# Side-chain substitutions in an antibody against a molybdenum cofactor guanylyltransferase

The target is a probable molybdenum cofactor guanylyltransferase from Opitutae.

Target sequence: MPPTLPKGLLLVGGRSKRMGFDKATLEYEGKNQFQRAYELLKPFCQTTYLSVRKGQTLPETGLKAPILEDDYDEIGPLGGMLTAMSADPRSPWLVVACDLPFLTKTSLENLWQKRDADAIATAYKSSYDGLPEPLCAIYEPRALGKIKSLLVEENQRCPRKILMQTKPKLLEPLEPHALDNVNTLEEYKQAAAELSKASNS

Starting antibody Fv, numbered sequentially along each chain: VH: QVQLVESGGGLVKPGGSLRLSCAASGFTFSDYYMTWIRQAPGQGLEWVSYINNKSTEIYYADSVKGRFTISRDNAKNSLFLQMNSLRVEDTAVYYCARLSLSPADTVWGQGTTVTVSS VL: DIQMTQSPSSLSASVGDRVTITCRASQSVDERLNWYQQKPGKAPKLLIYAADLLQSGVPSRFSGSGSGTDFTLTISSLQPEDFATYYCQQSLQYAASTFGQGTRLEIK

Co-folded model of the target and the binder:
Amino acid sequence: MPPTLPKGLLLVGGRSKRMGFDKATLEYEGKNQFQRAYELLKPFCQTTYLSVRKGQTLPETGLKAPILEDDYDEIGPLGGMLTAMSADPRSPWLVVACDLPFLTKTSLENLWQKRDADAIATAYKSSYDGLPEPLCAIYEPRALGKIKSLLVEENQRCPRKILMQTKPKLLEPLEPHALDNVNTLEEYKQAAAELSKASNS
Amino acid sequence: QVQLVESGGGLVKPGGSLRLSCAASGFTFSDYYMTWIRQAPGQGLEWVSYINNKSTEIYYADSVKGRFTISRDNAKNSLFLQMNSLRVEDTAVYYCARLSLSPADTVWGQGTTVTVSS
Amino acid sequence: DIQMTQSPSSLSASVGDRVTITCRASQSVDERLNWYQQKPGKAPKLLIYAADLLQSGVPSRFSGSGSGTDFTLTISSLQPEDFATYYCQQSLQYAASTFGQGTRLEIK
């Protein structure tokens, strides 16, 4: 059988404690970041799902994206990941955090091209500390059981530490700062300015 | 500029053979998956064959299995289609294409014509 | 291989008409359905990808919809330059991206 593309999961359930609202609603060049991220991710996936927290309201954008409501209480992004992977345990999942405004199609395509289906996941190294970037990564079907085991037996809730414990395929980032996230208003202002300059180049 | 140029088409009798080539430039050829697509005169588009960047995954349409062989030489930035036991229904324009997982970024060559007739 | 069946095989319509073309897959392709336009003597041109995303430079009168096995291409107000043959293509199996047989759109 010819191979198929992964299922996509866009994590839109995060709130910035420092900003007091959903990071998914920040706008870059006139679009909500979750819309930008969804449109970037969709062409690389069979179906791209929005992972939301219970009771979350998303802004109206006209997107017809299917939604997966997180089945777990207060375990962060791992809850959305487990919810999605449990709904389709035989597919690889491309998991992407919404707060990555510099992410490009080049980085997504390279991630798939260099995928190691024999590993538990394929992820980029952080450009800051060389540790795995867990929320822009392909998780293989076998990752579900391993993640569940670490959650139950070791109370491990941190996706980065899960990757550090499981020997993922790690890639060098192609572009400086492609996986930089935005957590503060100052970071937002810097990111918005930087994207404006790039689009004018 | 990203460019794909097919060659090797021509006239051949049924039962004969041809080898098509596709020369790639303007991108890192060894990073990309490649495909062949054909279109018979007055007919629709037909996917023919696929090869990944390392030649470890290769697939063929049922209509050409056992007769056609796709290959690549990454050192020479070249894609090939060896066509054996040719039939009249293999008459078509043959395109090579650089695949992208996003269809918006797929690149097509200009095509080369294969005519199979007595 | 996933077979793609278009309907109708051909149709005639007038400038300004709303036109719909359908595509059915032999099994679910999720959202991985593309639409191409081909004019005589020219290479195919991508219009819609991932079921409903509009390719850059394509007029907004073109739209796509559907998921799973049933998909539709819609032209909201037909223009003279839309005379062409239209193909759907599944790209769920990116290594075996099969096409529909085509729909010829003729302007009355």
């Amino acid at each position: 059988m010819p191979p198929t593309l992964p299922k996509g999961l866009l994590l839109v359930g995060g709130r910035s404690k420092r900003m007091g609202f959903d990071k998914a609603t920040l706008e870059y060049e006139g679009k909500n970041q979750f819309q930008r991220a969804y449109e970037l991710l969709k062409p690389f996936c069979q179906t791209t799902y929005l992972s939301v927290r219970k009771g979350q309201t998303l802004p109206e954008t006209g997107l017809k994206a299917p939604i997966l409501e997180d089945d777990y209480d207060e375990i962060g992004p791992l809850g959305g990941m487990l919810t999605a992977m449990s709904a389709d345990p035989r597919s690889p999942w491309l998991v992407v955090a919404c707060d990555l405004p510099f992410l490009t199609k080049t980085s997504l395509e390279n991630l798939w091209q260099k995928r190691d289906a024999d590993a538990i996941a394929t992820a980029y190294k952080s450009s800051y500390d060389g540790l795995p970037e867990p929320l822009c990564a392909i998780y293989e079907p076998r990752a579900l059981g391993k993640i569940k085991s670490l959650l139950v037996e070791e109370n491990q809730r941190c996706p980065r530490k899960i990757l550090m414990q499981t020997k993922p395929k790690l890639l060098e980032p192609l572009e400086p700062h492609a996986l930089d996230n935005v957590n503060t208003l100052e970071e937002y202002k810097q990111a918005a300015a930087e994207l404006s300059k790039a689009s004018n180049s | 500029q990203v460019q794909l140029v097919e060659s090797g088409g021509g006239l051949v009798k049924p039962g004969g053979s041809l080898r098509l080539s596709c020369a790639a430039s303007g991108f890192t050829f060894s990073d990309y998956y490649m495909t062949w697509i054909r279109q018979a005169p007055g007919q629709g588009l037909e996917w023919v064959s696929y090869i990944n960047n390392k030649s470890t995954e290769i697939y063929y349409a049922d209509s050409v299995k056992g007769r056609f062989t796709i290959s690549r030489d990454n050192a020479k930035n070249s894609l090939f289609l060896q066509m054996n036991s040719l039939r009249v229904e293999d008459t078509a324009v043959y395109y090579c294409a650089r695949l992208s997982l996003s269809p918006a970024d797929t690149v097509w060559g200009q095509g080369t014509t294969v005519t199979v007739s007595s | 291989d996933i077979q793609m069946t278009q309907s109708p095989s051909s149709l005639s319509a007038s400038v300004g008409d709303r036109v719909t073309i359908t595509c059915r897959a032999s099994q679910s392709v999720d959202e991985r359905l593309n639409w191409y336009q081909q004019k005589p003597g020219k290479a195919p041109k991508l219009l819609i990808y991932a079921a409903d995303l509009l390719q850059s430079g394509v007029p907004s009168r073109f739209s796509g919809s559907g998921s799973g096995t049933d998909f539709t291409l819609t032209i909201s107000s037909l223009q003279p330059e839309d005379f062409a043959t239209y193909y759907c293509q599944q790209s769920l199996q990116y290594a075996a991206s099969t096409f529909g047989q085509g729909t010829r759109l003729e302007i009355k």

Every structure and effect on binding described here comes from computation, with no experimental measurement behind it.

## 1. Heavy Y32F, heavy D105N, light L92G

With heavy Y32F, heavy D105N and light L92G, predicted affinity falls sharply. The model cannot place this variant reliably, so only the old contacts offer clues. Heavy Y32 only grazes the target, but heavy D105 in CDR-H3 forms a salt bridge with target K105, and light L92 rests against target T4 and Q46. Losing the charge or the leucine's bulk could each explain the result. The starting design remains the parent sequence.

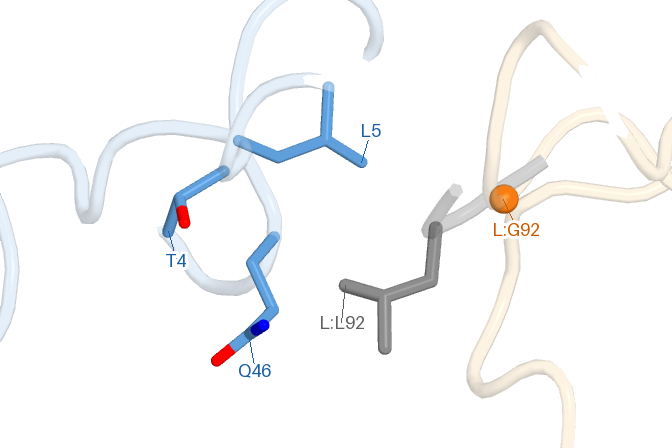
Light L92G beside target T4, L5 and Q46, with the old side chain in gray, the new residue in orange and the target in blue. The close-ups each come from a single predicted structure, whose polar contacts are dashed; some don't hold up in repeat predictions, and the text doesn't count them.

## 2. Heavy A104E, light D30E, light S91T

Predicted binding is improved by heavy A104E, light D30E and light S91T together. In CDR-H3, alanine makes no lasting contact, whereas glutamate reaches target K105 to form a salt bridge. Light E30 in CDR-L1 keeps the aspartate's packing on target Q46 and hydrogen bond to T47, and light 91 still only brushes target L5. The salt bridge is the most visible addition, though its contribution is not isolated. This variant becomes the parent sequence.

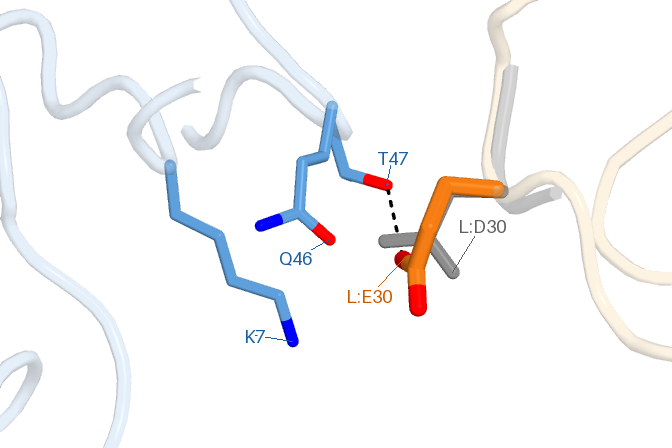
Light D30E near target K7, Q46 and T47.

## 3. Heavy E104A, light E31Q

Pairing heavy E104A with light E31Q is predicted to strengthen binding. The reversion removes the new salt bridge, so that bridge is evidently dispensable. Light Q31 preserves the glutamate's contacts: packing on target K42 and T47, and hydrogen bonds to the backbone of Q46 and T48. A neutral amide may be easier to bury than a carboxylate, but the contacts do not explain the gain. Both substitutions are carried forward.

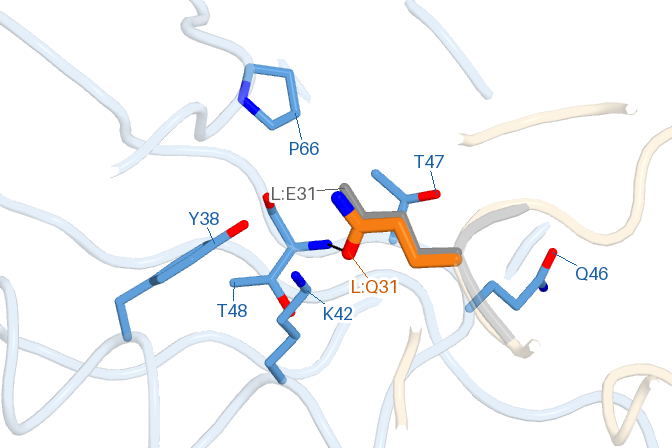
Light E31Q among target Y38, K42, Q46, T47, T48 and P66.

## 4. Heavy L101P, light A51V

Predicted affinity rises with heavy L101P and light A51V. Proline sits against target F44 and W112 as leucine does, and its ring may stiffen CDR-H3. Valine in CDR-L2 makes marginal contact with target K42, where alanine has none. Elsewhere, heavy Y32 settles against target Q113, heavy S102 meets P43, and light Q31 gains a hydrogen bond to Y38. Either substitution could drive these adjustments, and both enter the parent sequence.

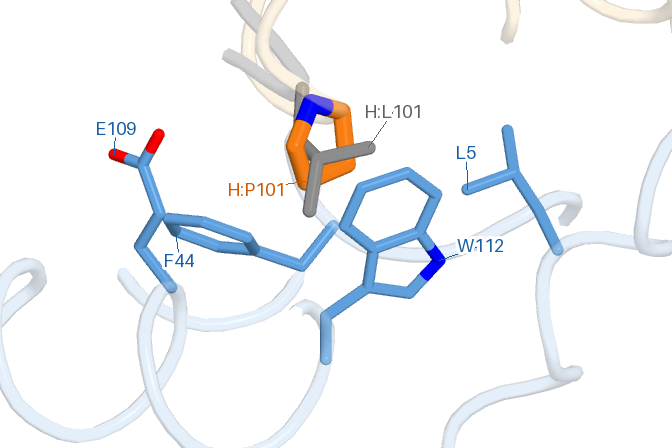
Heavy L101P with target L5, F44, E109 and W112.

## 5. Heavy Y33F, heavy P101L, light R32K

Heavy Y33F, heavy P101L and light R32K leave predicted binding essentially unchanged. Phenylalanine in CDR-H1 keeps the tyrosine's contact with target W112 but loses P3, while leucine covers F44 and W112 and adds L5. In CDR-L1, lysine retains the arginine's hydrogen bond to the target P43 backbone, though not the one to C45. Each replacement seems to preserve enough of the original chemistry. The parent sequence stays.

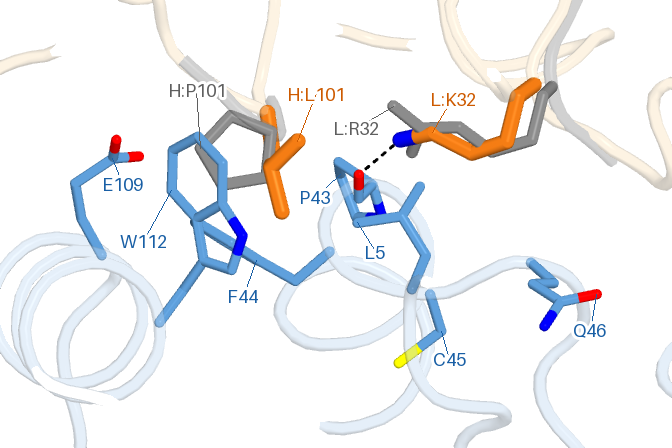
Light R32K and heavy P101L against target L5, P43, F44, C45, Q46, E109 and W112.

## 6. Heavy P101L, light E30S

The variant carrying heavy P101L and light E30S is less likely to bind, by the model. Leucine keeps target F44 and W112 and extends to L5 and P6. Serine still touches target Q46 but loses the glutamate's hydrogen bond to T47. Since the same leucine is tolerated in variant 5, the short, uncharged serine is the likelier cause. Neither substitution is kept.

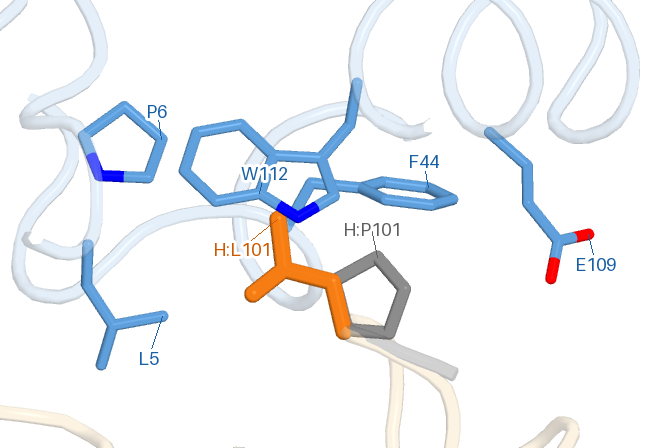
Heavy P101L beside target L5, P6, F44, E109 and W112.

## 7. Heavy S100P, heavy S102V

Predicted affinity holds steady with heavy S100P and heavy S102V. Proline gives up the serine's hydrogen bond to target E109, and valine lies against E109 instead of P43 and F44. Meanwhile, heavy P103 picks up target P43, and light Y94 gains contacts with P2 and P3. These may offset the losses, suggesting that neither serine is essential. The parent sequence is retained.

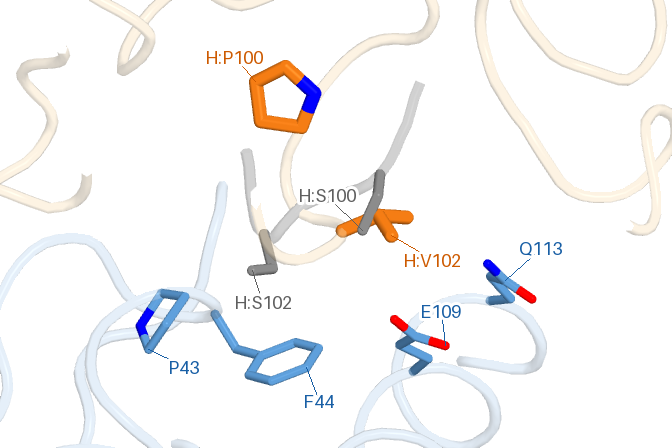
Heavy S102V and S100P near target P43, F44, E109 and Q113.

## 8. Heavy Y33G, heavy P103A

The model sees little change in binding from heavy Y33G and heavy P103A. Glycine removes a whole aromatic ring from target P3 and W112, while alanine gives up only a faint contact with P43. A new backbone hydrogen bond from heavy L99 to target Q113, and packing of heavy P101 on L5, may compensate. Even a large contacting side chain can apparently be expendable. The parent sequence stands.

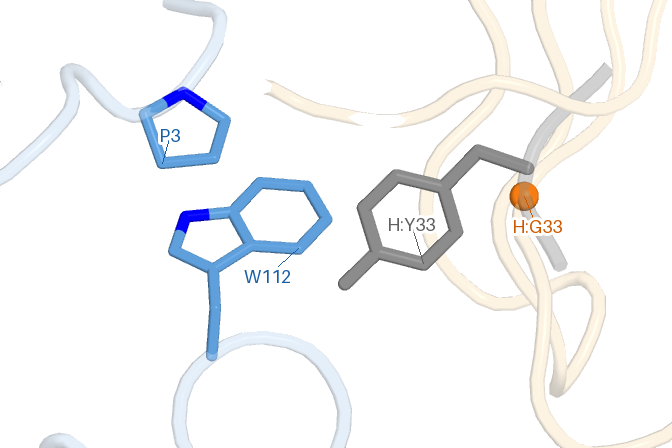
Heavy Y33G beside target P3 and W112.

## 9. Heavy Y59M, light E30D

With heavy Y59M and light E30D, predicted binding is about the same. Methionine in CDR-H2 keeps contact with target P2 but loses the tyrosine's packing and hydrogen bond at M1. Aspartate reproduces the glutamate's contacts with target Q46 and T47. Alongside variant 6, this suggests that a carboxylate at light 30 matters more than its exact reach. The variant is not adopted.

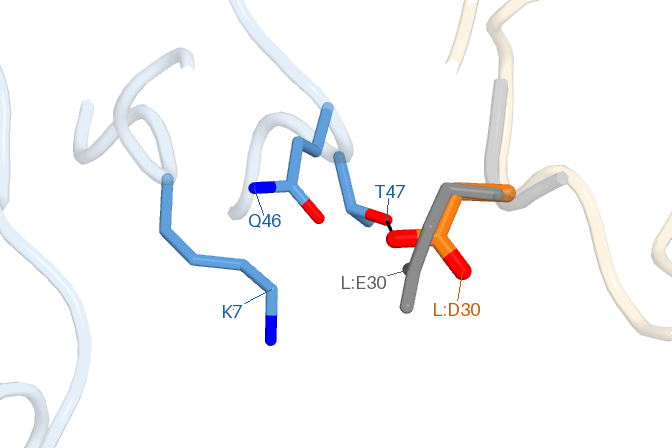
Light E30D with target K7, Q46 and T47.

## 10. Heavy S100L, light R32I

Predicted binding is reduced by heavy S100L with light R32I. Leucine trades the hydrogen bond to target E109 for packing. Isoleucine still lies against target L5 and Q46 but cannot make the arginine's hydrogen bonds to the P43 and C45 backbone, and neighboring light Q31 loses contacts too. Variant 7 tolerates losing the E109 bond, so the missing donor at light 32 is the stronger suspect. The parent sequence is kept.

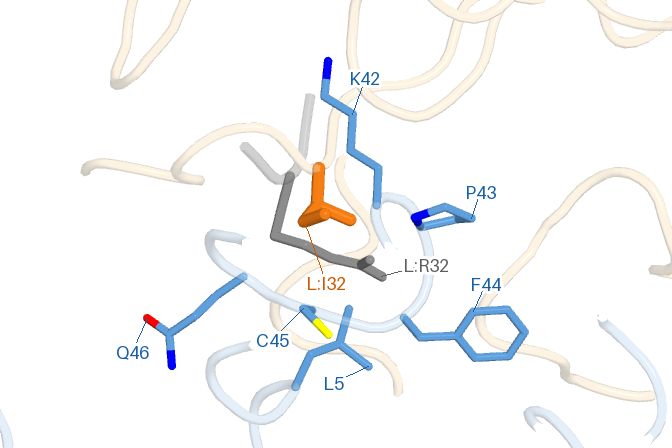
Light R32I among target L5, K42, P43, F44, C45 and Q46.

## 11. Heavy Y59W, light Y49I

Heavy Y59W and light Y49I have no clear effect on predicted affinity. Tryptophan spreads across target M1, P2 and P3 but lacks the tyrosine's hydrogen bond to M1. Isoleucine, in the light framework, rests on target P43 as tyrosine does. Nonpolar contact seems sufficient at both sites, as suits proline-containing surfaces. Neither substitution is carried forward.

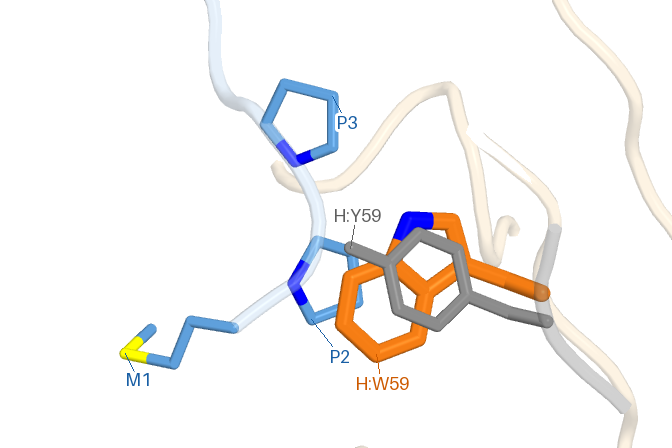
Heavy Y59W against target M1, P2 and P3.

## 12. Heavy Y32S, heavy Y59F, light D52R

Together, heavy Y32S, heavy Y59F and light D52R are predicted to weaken binding greatly. Serine loses the tyrosine's contact with target Q113, while phenylalanine covers M1 through P3 much like the tolerated tryptophan. In CDR-L2, arginine replaces a salt bridge to target K42 with a positive charge close to both K42 and K64. Repulsion is the most plausible explanation, although heavy Y32S may contribute. The parent sequence stays.

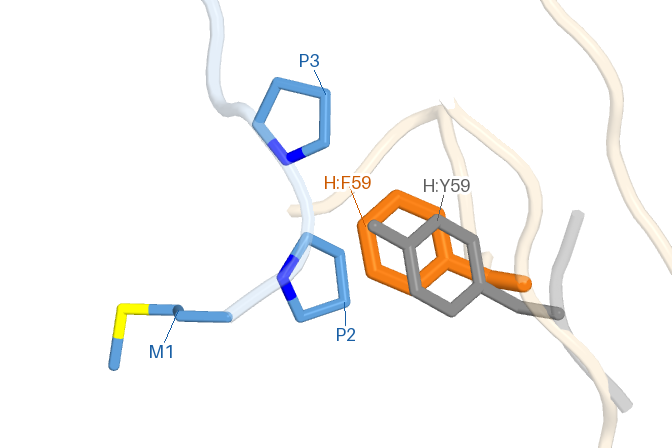
Heavy Y59F beside target M1, P2 and P3.

## 13. Heavy P101V, light T91A

Predicted binding is much the same after heavy P101V and light T91A. Valine keeps the proline's contacts with target F44 and W112 and adds L5, while alanine in CDR-L3 skims L5 as threonine does. The aromatic patch facing heavy 101 thus appears to accept several nonpolar shapes, with no strict need for proline. The variant is set aside.

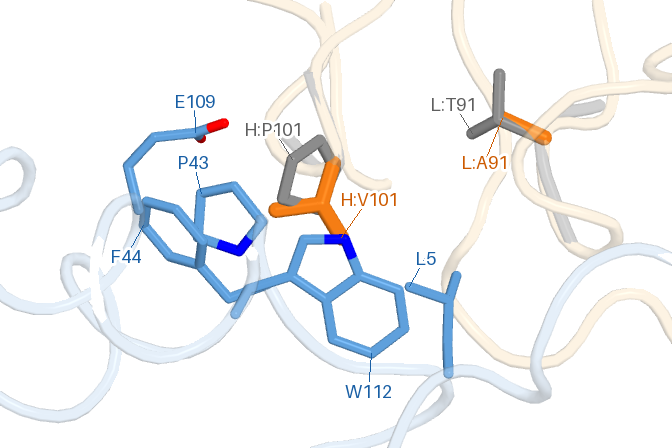
Heavy P101V and light T91A near target L5, P43, F44, E109 and W112.

## 14. Heavy D105L, light E30D

Predicted affinity falls steeply with heavy D105L and light E30D. No dependable bound structure emerges, so the new contacts are unknown. Aspartate at light 30 is tolerated in the starting design and variant 9, which points to heavy D105L. Leucine cannot form the salt bridge with target K105, and variant 1 also loses this charge with a similar result. The parent sequence is retained.

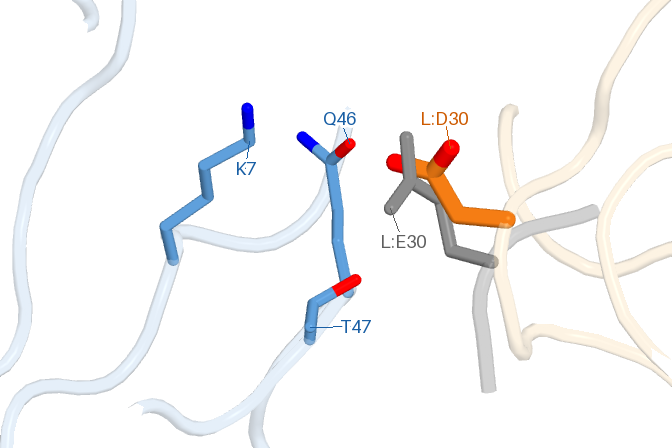
Light E30D shown with target K7, Q46 and T47.

## 15. Heavy Y59D, heavy L99P, light Q31M

Combining heavy Y59D, heavy L99P and light Q31M makes binding less likely, by the model. Aspartate loses the tyrosine's hold on target M1 and P2, and proline drops a marginal E109 contact and may distort CDR-H3. Methionine keeps the backbone pairing with target Q46 and packing on T47, but loses K42 and the hydrogen bonds to Y38 and T48. Those bonds also vanish in variants 5 and 8 at no clear predicted cost, so the cause remains uncertain. The variant is not kept.

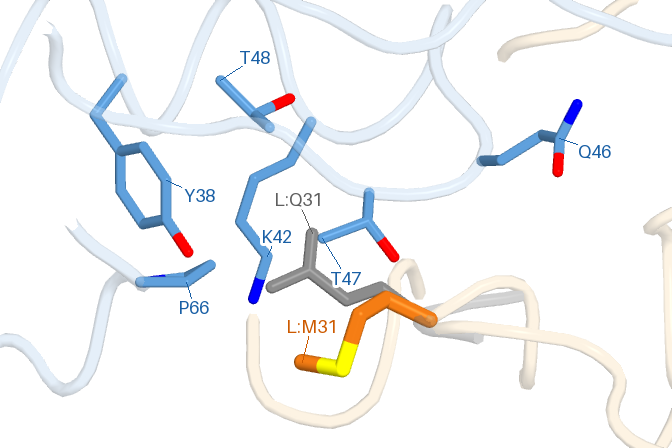
Light Q31M among target Y38, K42, Q46, T47, T48 and P66.

## What this target wants from a binder

The best design overall is variant 4, with predicted binding far stronger than at the start and a confidently modelled interface. It carries heavy L101P and light D30E, E31Q, A51V and S91T.

Final sequence: VH: QVQLVESGGGLVKPGGSLRLSCAASGFTFSDYYMTWIRQAPGQGLEWVSYINNKSTEIYYADSVKGRFTISRDNAKNSLFLQMNSLRVEDTAVYYCARLSPSPADTVWGQGTTVTVSS VL: DIQMTQSPSSLSASVGDRVTITCRASQSVEQRLNWYQQKPGKAPKLLIYAVDLLQSGVPSRFSGSGSGTDFTLTISSLQPEDFATYYCQQTLQYAASTFGQGTRLEIK

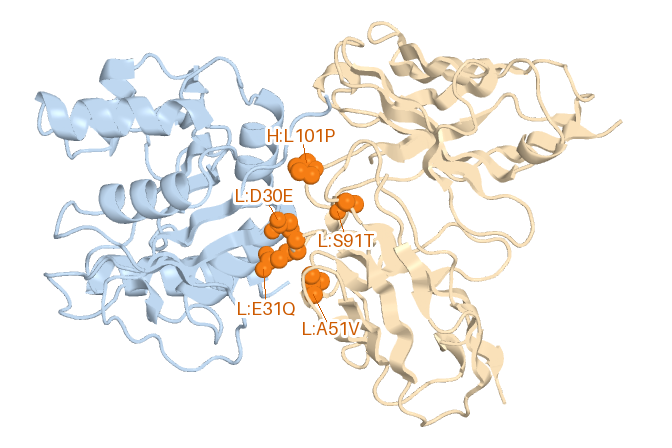
The final complex, with the target in pale blue, the binder in pale orange and side chains that differ from the start as orange spheres.

The predictions favor acidic side chains at heavy 105 and light 52, paired with target K105 and K42. Along the target backbone from P43 to T48, they favor glutamate or aspartate at light 30, glutamine at light 31, and a long hydrogen-bond donor such as arginine or lysine at light 32.

Target F44 and W112 suit a nonpolar residue at heavy 101, whether proline, leucine or valine. Light Y94 also packs on W112, though it is never varied. Heavy 59 accepts tyrosine, tryptophan or methionine against the target's N-terminus, while heavy 33, 100 and 102 appear permissive.

Because substitutions always come in groups, these assignments are inferences. The predictions argue most strongly against neutralizing heavy D105 or placing a positive charge at light 52, and more tentatively against serine at light 30 or a nonpolar residue at light 32.